Designing a small binder for a bacterial DUF3107 domain

An exposed β-strand poses a mixed chemical problem. Its backbone offers hydrogen bonds to any strand that can lie beside it, but the partner must also accommodate the greasy and charged side chains nearby. This was the problem presented by a bacterial DUF3107 domain-containing protein, shown here as a sequence that may be only one domain of it.

Target sequence: MAKETEERERVVLGLKGGGGLPLKLSTADRTRLFDSLEKGDWIDLDDEDGPVRVNCSQVVYVRSESEEHRVGFGLG

The binder was a miniprotein of 71 residues.

Starting sequence: MEKYERIIIVFNDGYAVVERNTETKKAKVEYHGPDGSQFELEIDEEVSPDKDEITEIAEEVVEEELERRRG

In silico complex, binder last:
């Protein structure tokens, strides 16, 4: 039986300065983040490594790294 | 037991790592700029544990330091 705590998914916030900030967020926080991006508001996120506060007007993209590579693995 | 509070704040094309020491109530702000530069600031006054106030102080001190470095 697996523990059904919320799984975190890796995302990368693309910043206006060109940097990327990798975070690991719950599905709920990812949803809230996308909503805040439309509004350009500040949002508080619970990253795996602690709280992160983001000015969404500074974010130019968010790239979610889903587990699309679950079928493939590297060179055997 | 020592305790610290850490918040990462994204602003000004970079981000800041703020670590507040709950014993001394002093905070350190480490700013990471878009060109790969970084600097650390100490806030010599007491810093509130409230996240909104920490965010405002961090933005303020970083912006002031950036202005000093330009002038």
């Amino acid at each position: 039986m697996a523990k059904e705590t919320e799984e975190r998914e890796r995302v990368v916030l693309g910043l206006k300065g060109g940097g990327g900030l990798p975070l690991k967020l719950s599905t709920a926080d990812r949803t809230r983040l996308f909503d805040s991006l439309e509004k350009g508001d500040w949002i508080d996120l619970d990253d795996e490594d602690g709280p992160v506060r983001v000015n969404c007007s500074q974010v130019v993209y968010v790239r979610s790294e889903s587990e699309e590579h679950r079928v493939g693995f590297g060179l055997g | 037991m020592e305790k610290y509070e850490r918040i990462i704040i994204v602003f000004n094309d970079g981000y800041a790592v703020v670590e507040r020491n709950t014993e001394t109530k002093k905070a350190k702000v480490e700013y990471h700029g878009p060109d790969g530069s970084q600097f650390e600031l100490e806030i010599d006054e007491e810093v509130s544990p409230d996240k909104d106030e920490i965010t405002e102080i961090a933005e303020e001190v970083v912006e002031e330091e950036l202005e000093r470095r330009r002038g």

All structures and binding outcomes described here were computed, and none was measured.

In the starting model, the binder's first strand paired with the target strand running from P51 to N55. Binder I8 and V10 made the backbone hydrogen bonds, while their side chains rested on target V52, L15 and V54. In the following loop, the backbones of binder N12 and D13 bonded to target Q58. The binder's helix covered target W42 and R53, with binder D52 forming a salt bridge to the arginine. Each mutant was made from the best design available at the time, called the working design, and compared with it.

Due to G14->Q, the predicted interaction was undermined. Binder G14, in the second strand, had only grazed target L15, and with glutamine there the model could not place the binder reliably. Glycine fits tight spaces and allows backbone angles that other residues resist, so either crowding or strain might have been responsible. Without a dependable structure the cause remained uncertain, and glycine was retained.

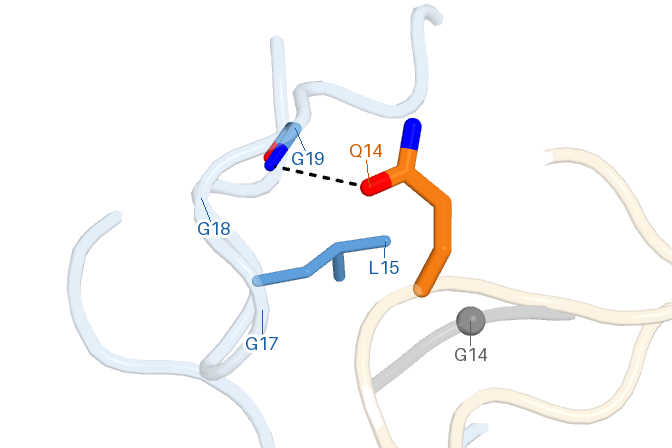
Binder G14->Q near target L15, G17, G18 and G19, with the old side chain in gray, the new one in orange and target residues in blue. Dashes in these pictures mark polar contacts in a single prediction; the text goes by what most predictions agree on, which may be fewer bonds.

In this model, I8->T appeared to leave the binder better at binding the target. Like isoleucine, threonine at this first-strand position made backbone hydrogen bonds to target P51 and R53 and lay against V52. The new contact was elsewhere, between binder Y15 and target L21. Threonine keeps the β-branching that suits a strand but is smaller, which may have let the neighboring surfaces settle together. This mutant became the working design.

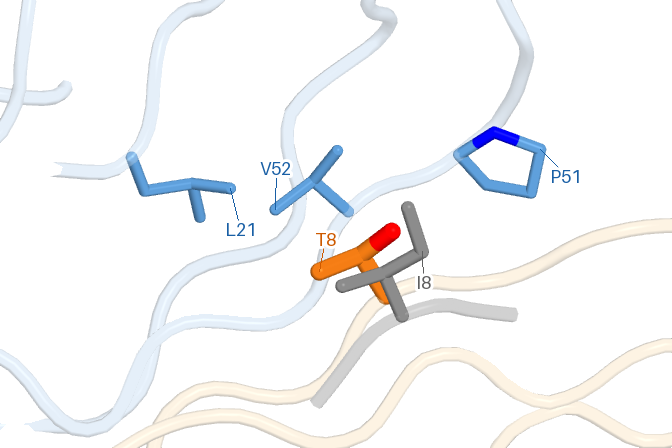
Binder I8->T beside target L21, P51 and V52.

According to the structural model, the combination of R6->V, I7->G, D13->E and E59->L decreased binding to the target. Binder position 6 was marginal to the interface before and after. Removing the side chain of binder I7 left little contact with target P51, and the loop residue at 13 shifted from target G17 to K16 while keeping its backbone bond to Q58. On the helix, L59 only brushed target W42, where glutamate had packed, and binder T55 lost its contact with that ring. Poorer coverage of the proline and tryptophan was a plausible cause, but no single mutation could be blamed. The set was discarded.

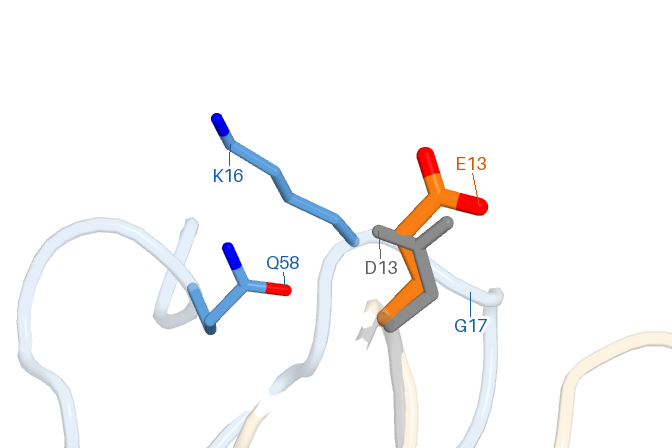
Binder D13->E, one of the mutations in this set, with target K16, G17 and Q58.

V10->Y greatly weakened predicted binding. Binder V10 had been central to the strand pairing, its backbone bonded to target R53 and N55 and its side chain nestled against L15 and V54. The tyrosine mutant gave no trustworthy arrangement of the complex. A large aromatic ring probably could not fit where valine had, and forcing the strands apart would also have cost their hydrogen bonds. Valine stayed.

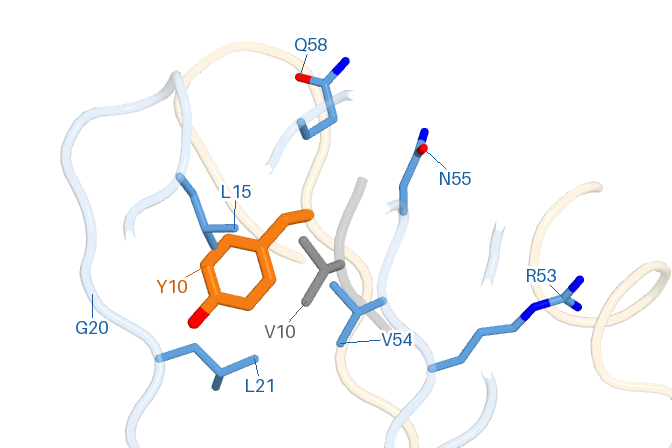
Binder V10->Y amid target L15, L21, R53, V54 and N55.

With K51->N, the modelled interaction was essentially undisturbed. Binder K51, in the helix, had leaned on target P51 and made a hydrogen bond to target R53 through its own backbone. The shorter asparagine kept the bond and gave up the packing, which suggested that the lysine side chain contributed little. The working design was unchanged.

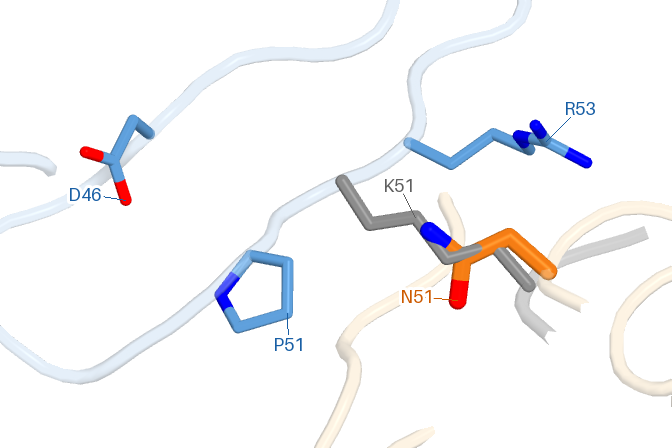
Binder K51->N near target D46, P51 and R53.

In the model, D13->E on its own appeared to make the binder better at binding the target. Aspartate in this loop had packed against target G17, whereas glutamate made a backbone-to-backbone hydrogen bond with it, and the bond to target Q58 persisted. Because the charge was the same and the new bond involved only main-chain atoms, the gain probably reflected a better loop position. The mutation was carried forward. It had also been part of the earlier, discarded set, showing how a combination can hide a useful change.

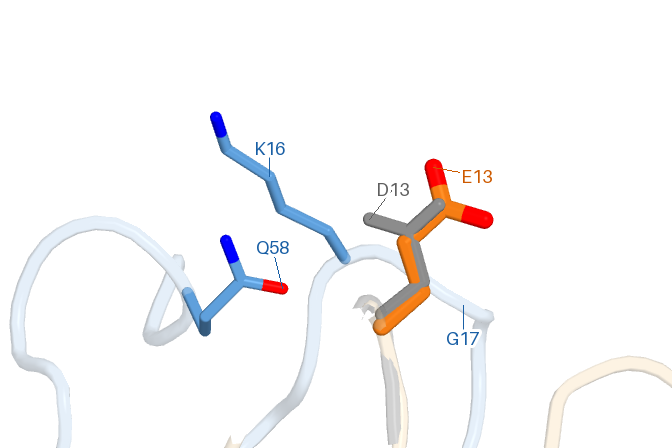
Binder D13->E alone, beside target K16, G17 and Q58.

According to the structural model, I7->Y left binding to the target largely unaffected. Tyrosine covered target P51 and R53, as isoleucine had, and added a hydrogen bond to the arginine. Meanwhile, the backbone of binder K51 lost its bond to that same residue. The gain and loss may have cancelled, and the mutation was not adopted on this showing.

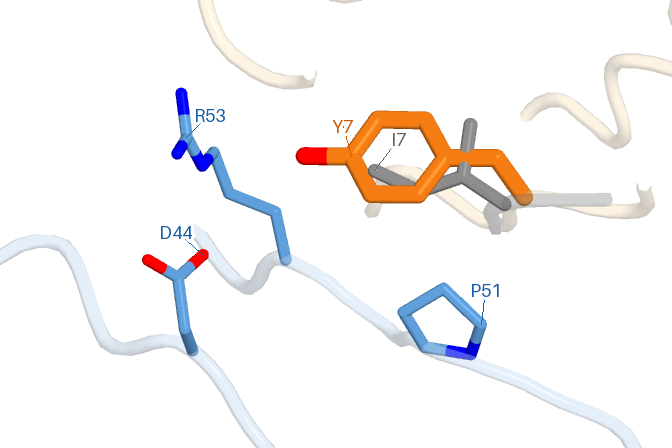
Binder I7->Y with target D44, P51 and R53.

Together, I9->V and V10->A sharply weakened predicted binding. At binder position 9, valine still touched target W42 and also met R53. At position 10, alanine preserved the backbone bonds to target R53 and N55 and the contact with V54, but no longer reached L15. Binder N12 also lost its backbone bond to target Q58. A gap beside L15 was a likely explanation, although the paired mutations prevented a firm assignment. Together with the tyrosine result, this suggested that position 10 needed a closely fitting side chain. Neither mutation was kept.

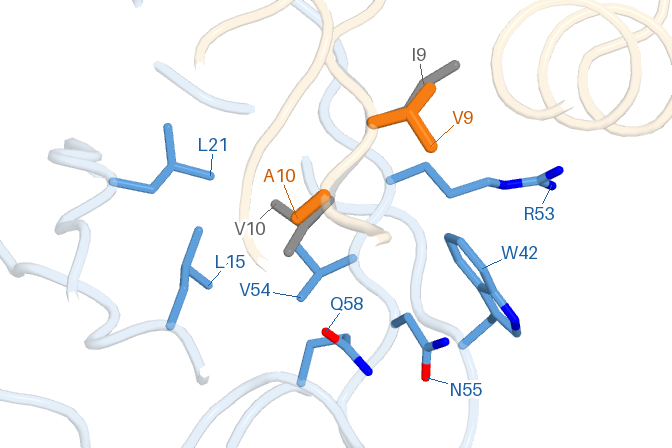
Binder I9->V and V10->A with target L15, W42, R53, V54 and N55.

After T22->V, the computed interaction was about as strong as before. This binder loop position made no lasting contact with the target as either residue, so exchanging a hydroxyl for a methyl group had little to act on. Binder I7 lost its packing on target R53 without apparent cost. Threonine was retained.

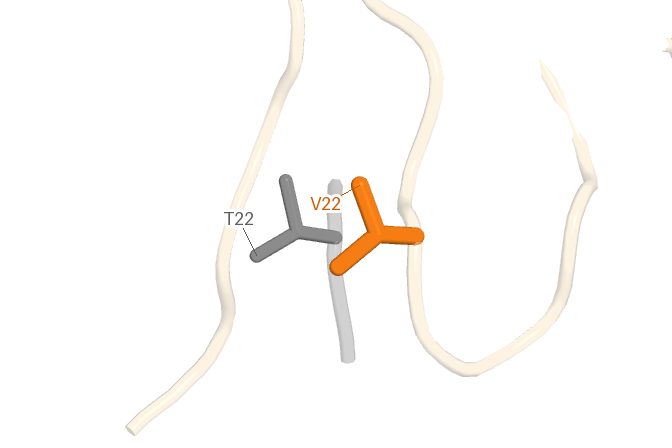
Binder T22->V, with no target residue close enough to be drawn.

In this model, D35->N seemed to leave the binder no better or worse at binding the target. Aspartate in this binder loop had made no consistent contact, and asparagine merely skimmed target G17. Removing a negative charge at the fringe of the site evidently mattered little, and the mutant was set aside.

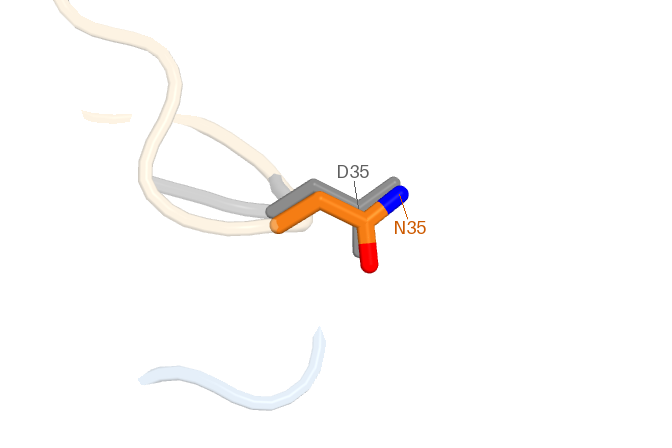
Binder D35->N, shown without target residues because none was near enough to draw.

The structural model indicated that E13->G left binding to the target about the same. Glycine preserved the backbone bonds that glutamate had made to target G17 and Q58, although binder I7 again slipped off target R53. This result clarified the earlier gain at position 13. Since the whole side chain was dispensable, the advantage over aspartate probably lay in the backbone geometry that both glutamate and glycine allowed. Glutamate remained in the working design.

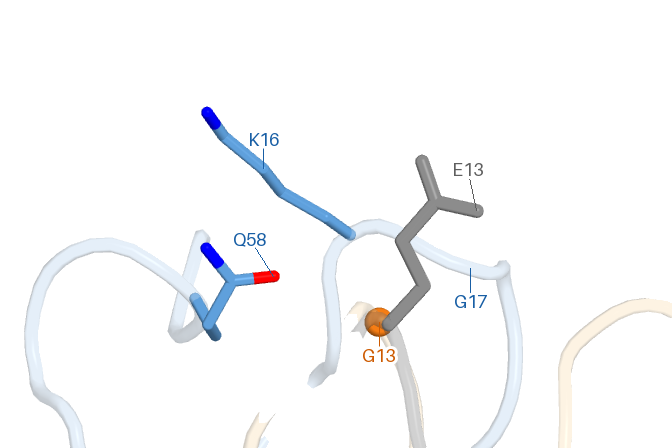
Binder E13->G next to target K16, G17 and Q58.

I9->L had no appreciable effect on predicted binding. Isoleucine in the binder's first strand had rested on target W42, and leucine rested on R53 instead. The two are equal in size and similarly greasy, and the aliphatic stem of an arginine can serve as a packing surface. One contact apparently substituted for the other, and isoleucine was kept.

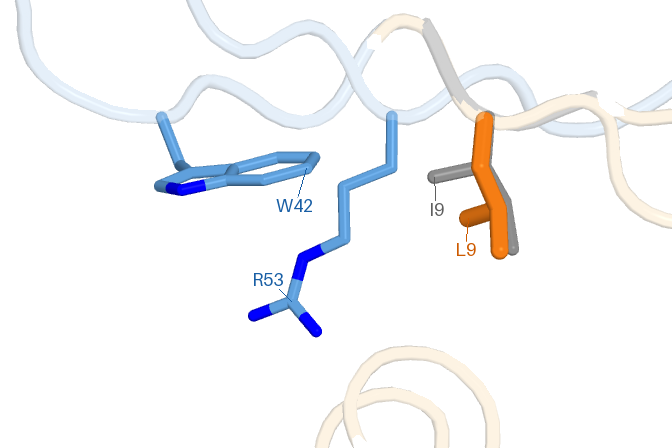
Binder I9->L with target W42 and R53.

Due to M1->G, I7->Y, E30->T and K51->I together, the predicted interaction was reinforced. Binder positions 1 and 30 stayed clear of the target. Y7 covered target P51 but not R53, while binder I51 packed against R53 in place of the lysine's backbone bond. Binder T8 gained contact with target L21, whereas I9 left target W42 and N12 lost its bond to target Q58. Nonpolar cover for the arginine may have helped, but I51 was never tested alone, and Y7 alone had been neutral. The credit belonged to the set, which became the working design.

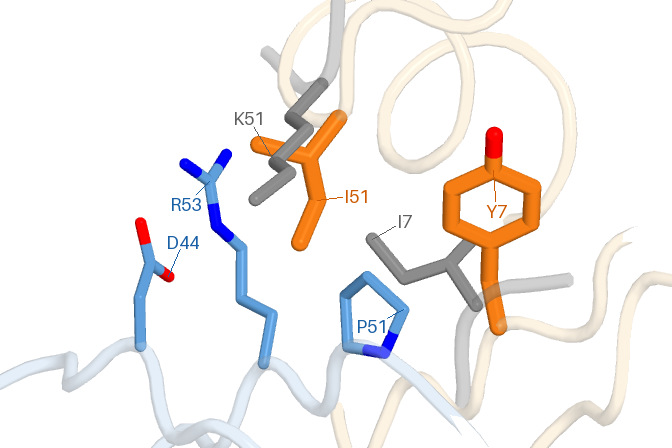
Binder K51->I and I7->Y with target D44, P51 and R53.

In the model, Y7->W, S48->P, D50->S and E59->Q appeared to leave the binder neither better nor worse at binding the target. Tryptophan lay on target P51 just as tyrosine had, consistent with the general tendency of aromatic rings to stack on proline, but the larger ring found no new partner. Binder loop positions 48 and 50 remained out of contact, and position 59 only grazed target W42 as either residue. None of these mutations was carried forward.

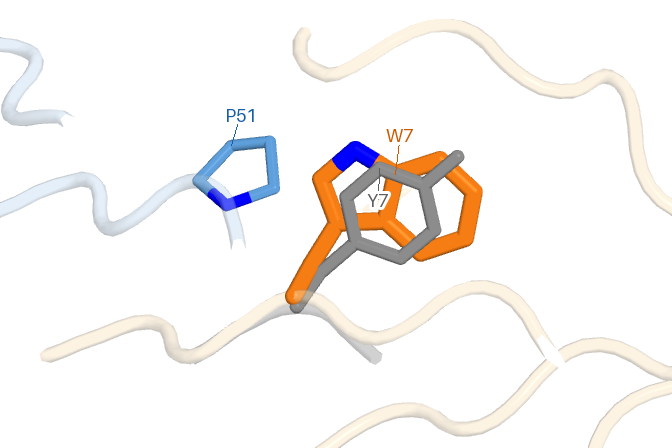
Binder Y7->W against target P51.

According to the structural model, S37->V with G71->Q increased binding to the target. Neither binder position, one in the fourth strand and the other at the C-terminus, contacted the target steadily before or after. Elsewhere, binder E13 gained packing on target K16 and recovered its backbone bond to G17, while binder F11 lost contact with target W42. Valine favors strands and might have steadied the fold, but the contacts did not show how the pair acted or which mutation mattered. Both entered the working design.

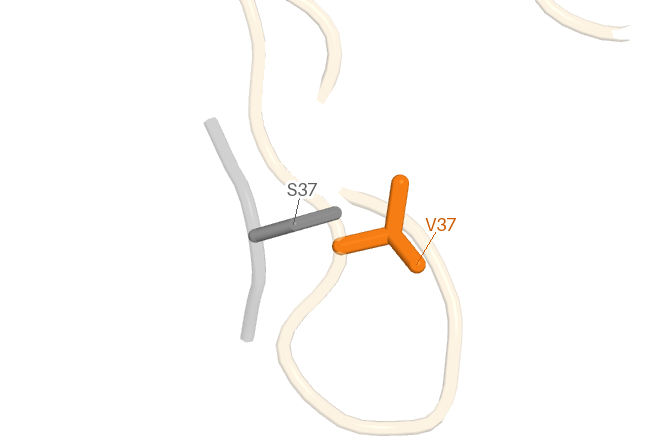
Binder S37->V, with no target residue within drawing range.

D35->F had essentially no effect on predicted binding. Phenylalanine only brushed target G17, as aspartate did in this design. A large hydrophobic group presumably gained nothing because it had no surface to bury itself against, and aspartate stayed.

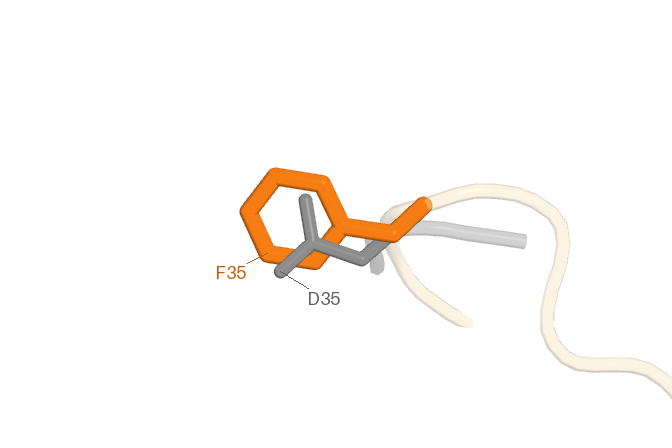
Binder D35->F, with no target residue near enough to appear.

The best design overall therefore carried M1->G, I7->Y, I8->T, D13->E, E30->T, S37->V, K51->I and G71->Q. It was predicted to bind far better than the starting design, and its interface was modelled with confidence.

Final sequence: GEKYERYTIVFNEGYAVVERNTETKKAKVTYHGPDGVQFELEIDEEVSPDIDEITEIAEEVVEEELERRRQ

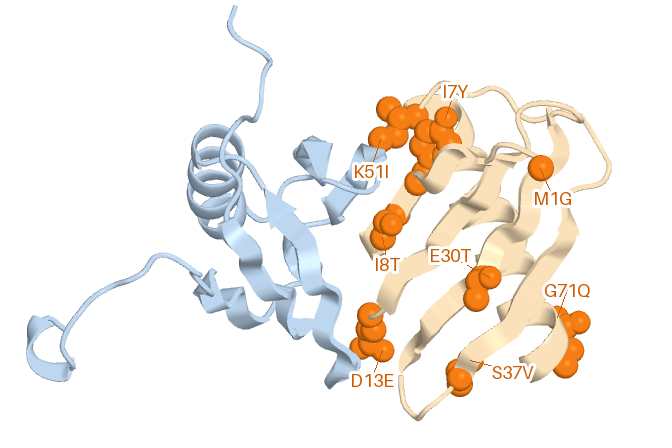
The final complex, with the target in pale blue, the binder in pale orange and the side chains that differ from the start as orange spheres.

Taken together, the predictions favored a binder strand paired with target P51, R53 and N55 through the backbones of positions 8 and 10. Position 10 was best served by valine, fitted against target L15 and V54. Position 8 did better with the compact threonine than with isoleucine, sharing target L21 with binder Y15. Position 7 accepted a sizable aliphatic or aromatic group over target P51, and position 9 took isoleucine or leucine. At position 13, glutamate or glycine allowed backbone bonds to target G17 and Q58, while binder P34 also rested on G17. From the helix, nonpolar I51, acidic D52 and hydrogen-bonding T55 surrounded target R53, with T55 also touching W42.

The predictions argued against a bulky residue at binder position 10 and glutamine in place of G14. Less certainly, since these changes came in combinations, they discouraged shrinking position 10 to alanine or stripping the side chain from position 7. Changes at the outlying loop positions 22 and 35 offered no predicted benefit.